A ranked series of nanobody variants against Q54MT0

The site on the target protein, UniProt Q54MT0, poses a mixed chemical problem. Its strands and loops place backbone hydrogen-bonding groups, nonpolar side chains and charges of both signs close together, and a binder must compensate for the water it strips from any polar group it covers. All structures and outcomes described here are computed, and none has been measured.

Target sequence: MRPISLRLHERPITQVLFNREGDLLFVAAKDKLVSLWYTTNGERIGSYQCGGVVYSIDVSQDSKYLITASADAKARVWDVSSGRQLDSTDFEVSARSIEFSQGDKQILVVTDQVMGCQAKIHVFDFDKDEVRKLNKSYTLPSPQCKITQATWGPLNKTIFASCEDGAVRIYCTEKRELIKTILDHNKLVTRIEWTKHRIMFMTCSKDGTAKLYDTKTLKLLRTFDTGRPINAAGISPLKPHVILGGGQSAESVTTTKVDASQFKVRFFHIVYGEELGGLIGHIGPVHSICFTPDGKTFATGGEEGLVQVNHLDESYFEFDDDLVYNPPVQH

Starting nanobody sequence: QVQLVESGGGLVQPGGSLRLSCAASGFTFSKYGMTWVRQAPGKGPEWIATIMSGGSTMYDDSTKGRFTISRDNAKNTLYLQMTSLKPEDTALYYCAKQVWTYNPEGQYTFDYRGPGTQVTVSS

This is the structural model for those sequences.
Amino acid sequence: MRPISLRLHERPITQVLFNREGDLLFVAAKDKLVSLWYTTNGERIGSYQCGGVVYSIDVSQDSKYLITASADAKARVWDVSSGRQLDSTDFEVSARSIEFSQGDKQILVVTDQVMGCQAKIHVFDFDKDEVRKLNKSYTLPSPQCKITQATWGPLNKTIFASCEDGAVRIYCTEKRELIKTILDHNKLVTRIEWTKHRIMFMTCSKDGTAKLYDTKTLKLLRTFDTGRPINAAGISPLKPHVILGGGQSAESVTTTKVDASQFKVRFFHIVYGEELGGLIGHIGPVHSICFTPDGKTFATGGEEGLVQVNHLDESYFEFDDDLVYNPPVQH
Amino acid sequence: QVQLVESGGGLVQPGGSLRLSCAASGFTFSKYGMTWVRQAPGKGPEWIATIMSGGSTMYDDSTKGRFTISRDNAKNTLYLQMTSLKPEDTALYYCAKQVWTYNPEGQYTFDYRGPGTQVTVSS
């Protein structure tokens, strides 16, 4: 299996994202650019340029609207096919995370914490049929720490916020208040990823672990310990597999023996917790991983600006997970 | 070293037709998507259509159904067939090697484009 390499961006990739059909790949980076590609052949379709680093993106279910959160303190709405900016809204500080609600009726935006300004979680109504797309907002009570991501819980009844203090904070959207704090990580939580249908969620942390939870009970089901900072996870919608990526920043002084292996993406069985294998390809920390909804393709984005698109072949889908679990006691 | 040369423009009456050509050299034409863009006086560039290396096409809504983008990889040539031309189609028409980038100032930019060919639709 040979990955397709996309080398447009020369600054760290912040997010890779497939649309619902899985035929389009969006890539956001610190070079202020979001690039758009065909998934099957890696051909570039267009680009959306922001006024600052693009930290987070999302795409509507019909693939008509792209939303971006950027360091120039703006959230923007774009027409996917033409690239035109359709609307924007200004904040006091950088926008760090952005996501459509399930059904695309609302947009969730997180703004940064800096001196004199608390982190905020904003909710906007999204109105695709009006000139002004981003309307009426409310904010949730500040967690009084930096938020790395906010994401909608099942049926949009909750909002989950991953925080720099190692907590996941859960808000009720109806009451607009904090209802739960999960403090299981001892370093910054980098990402929350949902399983299909949102029955479980996974947290990633700089503490070197990823943790899987039951969404309904919030019970911790499994901890994956990689021994290295985890920036991103991709959860297969087809196989009971998760891909974990991360690694130590290049700023920390090099050790020369296994440098290439420290940035490999690693496959784990989600039920048994066993490592199934890995892929080497990035020469810096991996920051984002995304599967297509059909589970046949995943993309990875790294600090070096490389994006790899991996089309999974029949050997992956024919893999016998039971053989990995069985100890070698056969004669 | 990339060179793009547009041709086929001219003066035409409303409702008329034109076929634009773009001769490409200095790169492997068949490996790249190609785009037509136009620029009227006093306005920024407008994206018209893109044809990908594999032949897939995309059109701006204002020209969809009236304009057809095509390519001949053996001749390293990009085409734009325009029909049902209107006075508002009057512009300088360019081909570009790279697909569109939309900037925060509300304008399209392109990595490389040719000198353009003038299309004037007037009675």

Residues are numbered sequentially along each chain, without an antibody numbering scheme. In the starting design, the nanobody's CDR3 runs along the target from R44 to Q49 and reaches the loop around S82. CDR2 meets target Y38, E43 and I45, CDR1 hydrogen-bonds to E43, and the binder's framework residue W47 rests on target S82. Every substitution is made in the binder, on the best design so far.

The first trial, Y108→S, is predicted to bind far more loosely than the starting design. Y108 in CDR3 lies against target S82 and hydrogen-bonds to its backbone, whereas the serine variant cannot be placed reliably on the target. Serine keeps a hydroxyl, but is probably too short to reach the same partner or replace the ring's packing. Y108 stays.

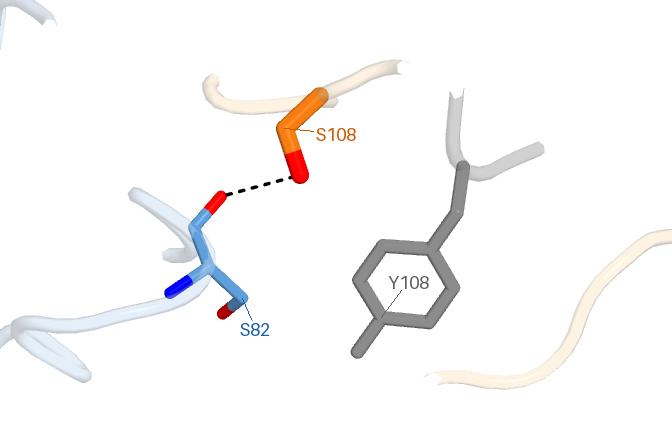
Y108→S with target S82, the old binder laid onto the new pose, showing the old side chain in gray, the new one in orange and the target in blue. Dashes in these pictures mark polar contacts in a single prediction; a bond that most other predictions lack is treated as absent in the text.

Predicted binding after M52→W is far weaker. M52 in CDR2 sits against target Y38, E43 and I45, and with tryptophan there is no dependable model of the complex. The rigid double ring may be too bulky for the space that a flexible methionine occupies. The starting design remains the best so far.

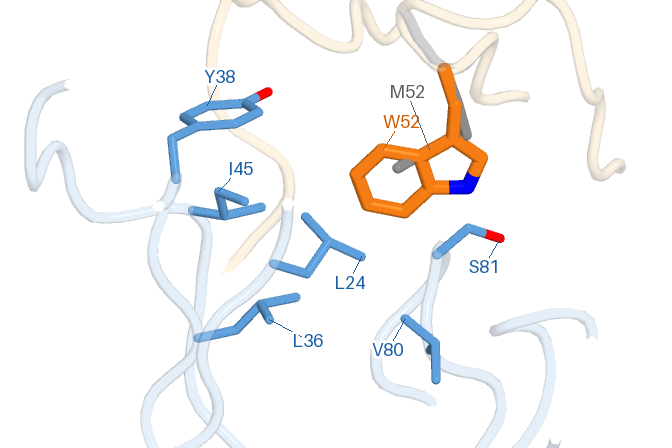
M52→W, with the old binder laid onto the new pose and target L24, L36, Y38, I45, V80 and S81 drawn.

With M52→F, computed binding improves greatly. Phenylalanine touches the same target residues as methionine, Y38, E43 and I45, and binder M58 gains a contact with target S81. A single flat ring plausibly fills this patch better and loses less freedom on binding than methionine, without the bulk of tryptophan. F52 is carried forward.

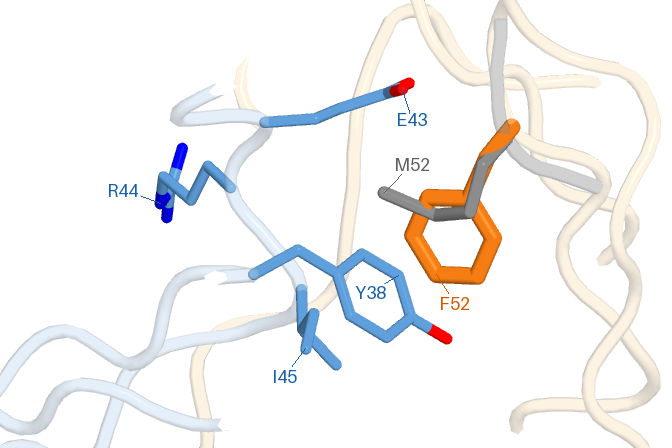
M52→F beside target Y38, E43, R44 and I45.

When N103→S is modeled, the complex is strongly destabilized. N103 in CDR3 leans on target Q49, and the serine variant has no well-defined binding position. That contact alone hardly explains so large an effect, though asparagine might also help shape the loop. N103 is retained.

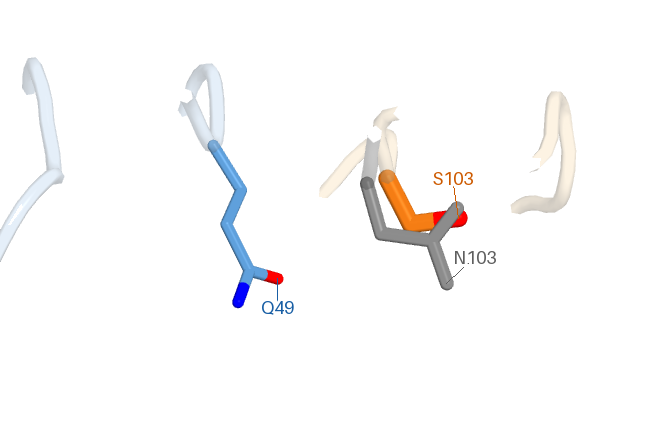
N103→S beside target Q49.

W100→Y underperforms the best design so far by a wide margin in predicted binding. W100 in CDR3 spans target G46, S47, Y48, S82 and G83, and its backbone pairs with that of S47. No trustworthy arrangement emerges with tyrosine. Its smaller ring probably cannot bridge the strand and the neighboring loop as the indole does, so aromatic character alone seems insufficient. W100 stays.

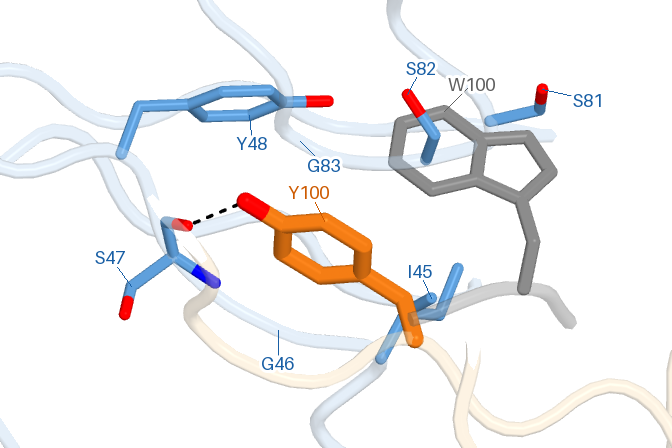
W100→Y, with the old binder laid onto the new pose, among target I45 to Y48 and S81 to G83.

Applied to the best design so far, M58→L is expected to disfavor binding. M58 in CDR2 covers target I45 and S81, while leucine only grazes them. Both side chains are nonpolar, which suggests that methionine's longer, unbranched reach is what matters. A new hydrogen bond from binder Y108 to target R84 does not make up the difference, and M58 is kept.

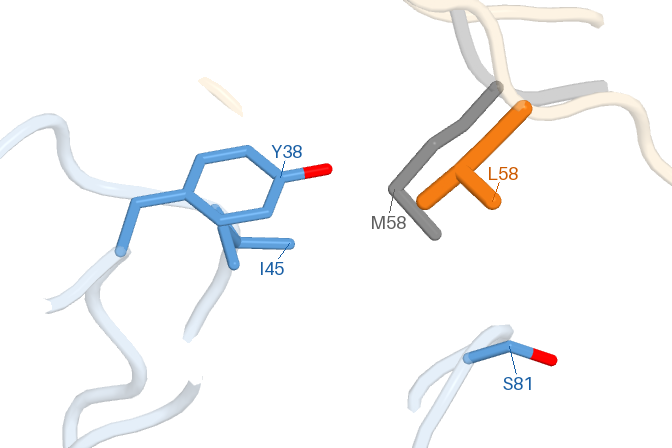
M58→L near target Y38, I45 and S81.

Q98→E gives a tighter predicted complex than the best design so far. Glutamine at this CDR3 position makes only marginal contact with target R44, whereas glutamate forms a salt bridge with it. The two side chains have nearly the same shape, so the added negative charge is the likely source of the gain. E98 is carried forward alongside F52.

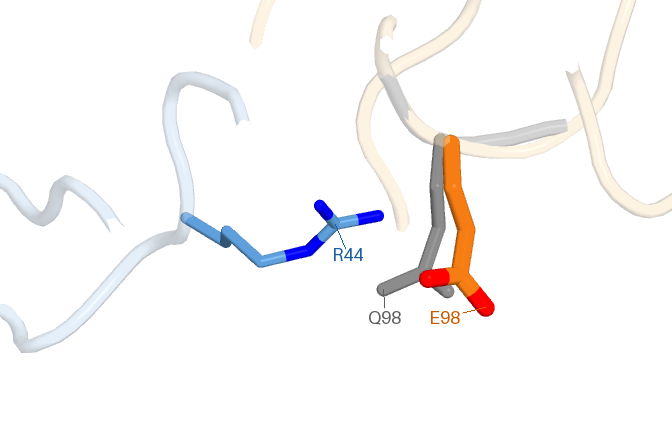
Q98→E beside target R44.

Modeled binding after V99→N/P104→S is probably weaker. In CDR3, V99 lies against target R44, I45 and G46, and asparagine trades that packing for a backbone hydrogen bond to R44 and a hydrogen bond to the I45 backbone. P104 rests on target Q49 and C50, while serine only skims these and G51. Binder N103 and Y108 pick up packing on target Q49 and S82, respectively. Lost nonpolar contact or the loss of proline's rigidity could be responsible, but the two substitutions cannot be separated. Neither is kept.

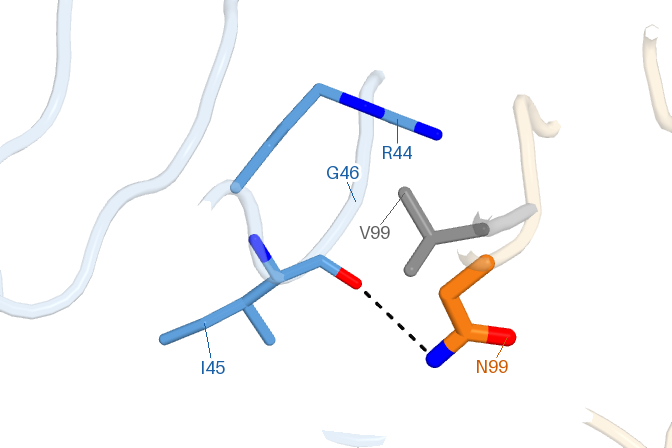
V99→N with target R44, I45 and G46.

With E98→Y/Y108→D, predicted binding weakens sharply. The pair removes both the glutamate that pairs with target R44 and the tyrosine that hydrogen-bonds to the target's S82 backbone and, by now, touches R84. The variant's placement is too uncertain to assign new contacts. The earlier serine result makes the loss of Y108 a plausible cause, though tyrosine at 98 may contribute. Both substitutions are dropped.

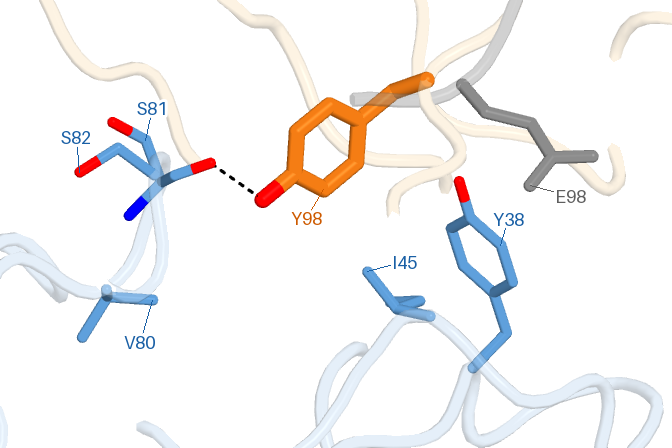
E98→Y, with the old binder laid onto the new pose and target Y38, I45, V80, S81 and S82 drawn.

When V99→W/Y102→L is modeled, the complex is greatly destabilized. Beforehand, V99 fits against target R44, I45 and G46, while Y102 in CDR3 pairs its backbone with target S47 and Q49 and lies on G83 and R84. Afterward, no reliable binding mode remains. Tryptophan may crowd the close approach to the strand, but a penalty from leucine cannot be excluded. The best design so far is unchanged.

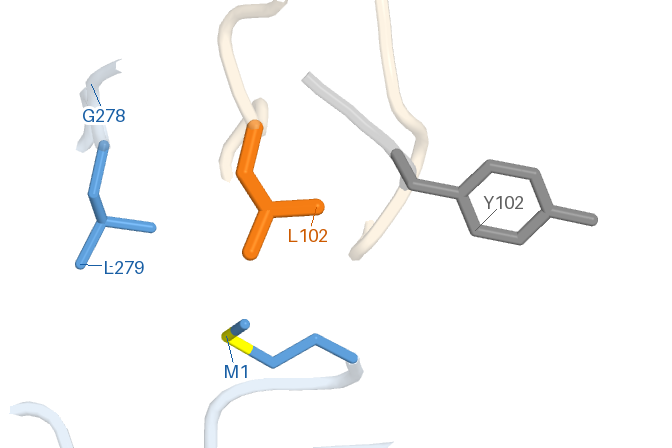
Y102→L, with the old binder laid onto the new pose and target M1, G278 and L279 drawn.

G33→A/V99→T outperforms the best design so far in computed binding. G33 in CDR1 has only a glancing contact with target E43 at this stage, and alanine restores the backbone hydrogen bond seen in the starting design. T99 keeps valine's packing on target R44 and I45, though not G46, and adds a backbone hydrogen bond to R44 and a hydrogen bond to the I45 backbone. The backbone of binder W100 also gains a bond to R44, while the salt bridge from binder E98 is lost.

Threonine combines valine's branched shape with a hydroxyl, so it may supply the polar contacts seen with asparagine while preserving most of the packing. Alanine may instead, or also, help by stiffening CDR1. Neither is tested alone, so the credit belongs to the pair, and both are carried forward.

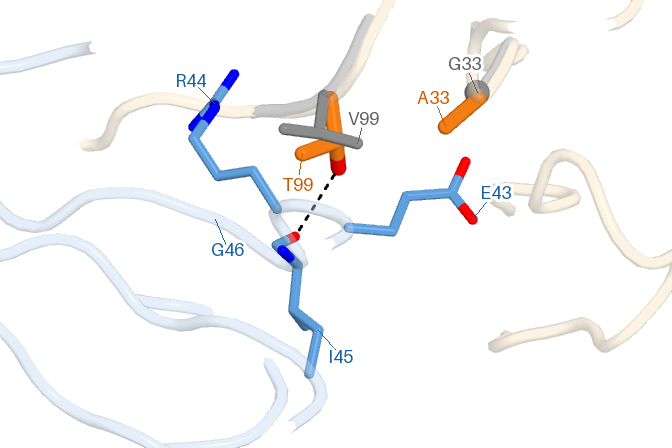
G33→A/V99→T with target E43, R44, I45 and G46.

Applied to the best design so far, Y102→T is predicted to be roughly neutral for binding. Threonine preserves the backbone pairing with target S47 and Q49 and the contact with G83. It gives up packing on target R84 but hydrogen-bonds to the G83 backbone, and elsewhere binder A33 loses its bond to target E43. The backbone pairing may matter more here than the ring, and threonine generally suits an extended strand. Without a clear gain, Y102 stays.

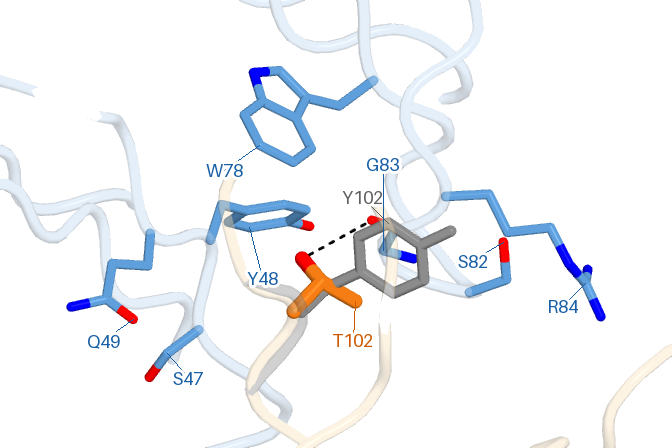
Y102→T among target S47, Y48, Q49, W78, S82, G83 and R84.

G54→H is about indistinguishable from the best design so far in predicted binding. G54 in CDR2 only brushes target E43, and histidine makes similarly faint contact with N41 and E43, suggesting a position at the rim of the interface. The bond from binder A33 to target E43 again disappears without an evident net cost. G54 is kept.

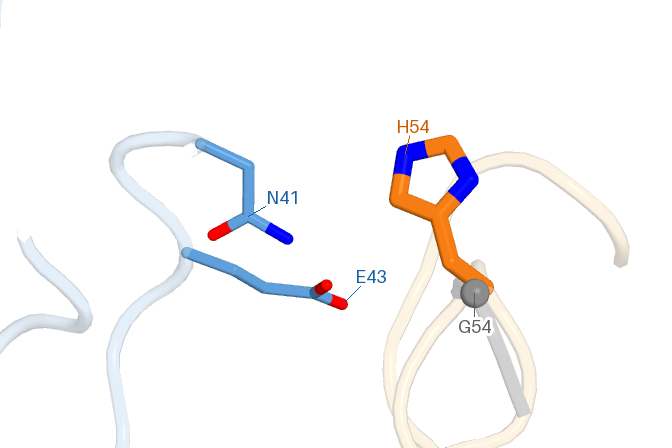
G54→H near target N41 and E43.

Expected binding after K31→Y is about the same. K31 in CDR1 scarcely reaches target E43, and tyrosine makes no consistent contact with the target. Despite the opposite charges, the lysine apparently contributes little. The substitution is not carried forward.

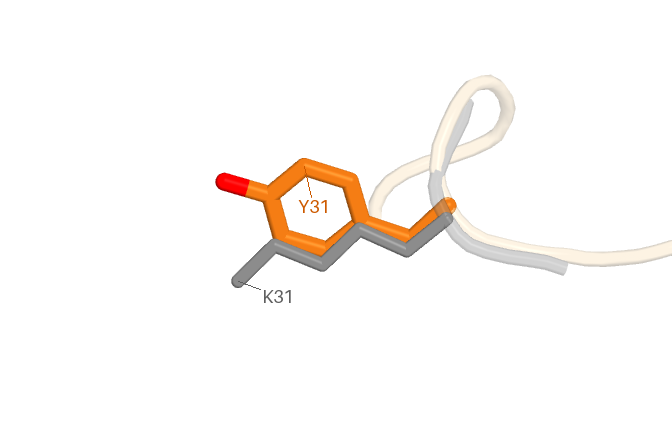
K31→Y, with no target residue close enough to be drawn.

The best design overall carries G33→A/M52→F/Q98→E/V99→T. It is predicted to bind far better than the starting design, and its interface is modeled with confidence.

Final nanobody sequence: QVQLVESGGGLVQPGGSLRLSCAASGFTFSKYAMTWVRQAPGKGPEWIATIFSGGSTMYDDSTKGRFTISRDNAKNTLYLQMTSLKPEDTALYYCAKETWTYNPEGQYTFDYRGPGTQVTVSS

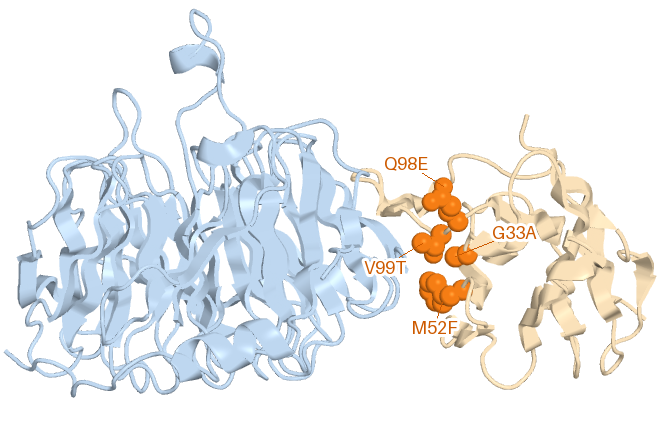
The whole final complex, with the target in pale blue, the binder in pale orange and the side chains that differ from the start as orange spheres.

Against this target, the predictions favor a CDR3 that pairs its backbone with target S47 and Q49 through binder positions 100 and 102. They favor tryptophan at 100 to span strand and loop, tyrosine at 108 to reach target S82, and asparagine over serine at 103, while 102 accepts tyrosine or threonine. In CDR2, they prefer phenylalanine at 52 against target Y38, E43 and I45, and methionine at 58 across target I45 and S81. Binder S53, W47 and D60 also meet target E43, S82 and R84, respectively, the last through a salt bridge, but their importance is untested.

Near target R44, the predictions favor threonine at binder position 99 together with alanine at 33, and glutamate at 98, although its salt bridge does not persist in the final model. The substitutions tried at binder positions 31 and 54 make little difference. The changes to avoid, on these predictions, are tryptophan at 52, leucine at 58 and smaller side chains at 100, 103 or 108. V99→W/Y102→L and, less certainly, V99→N/P104→S are disfavored as pairs.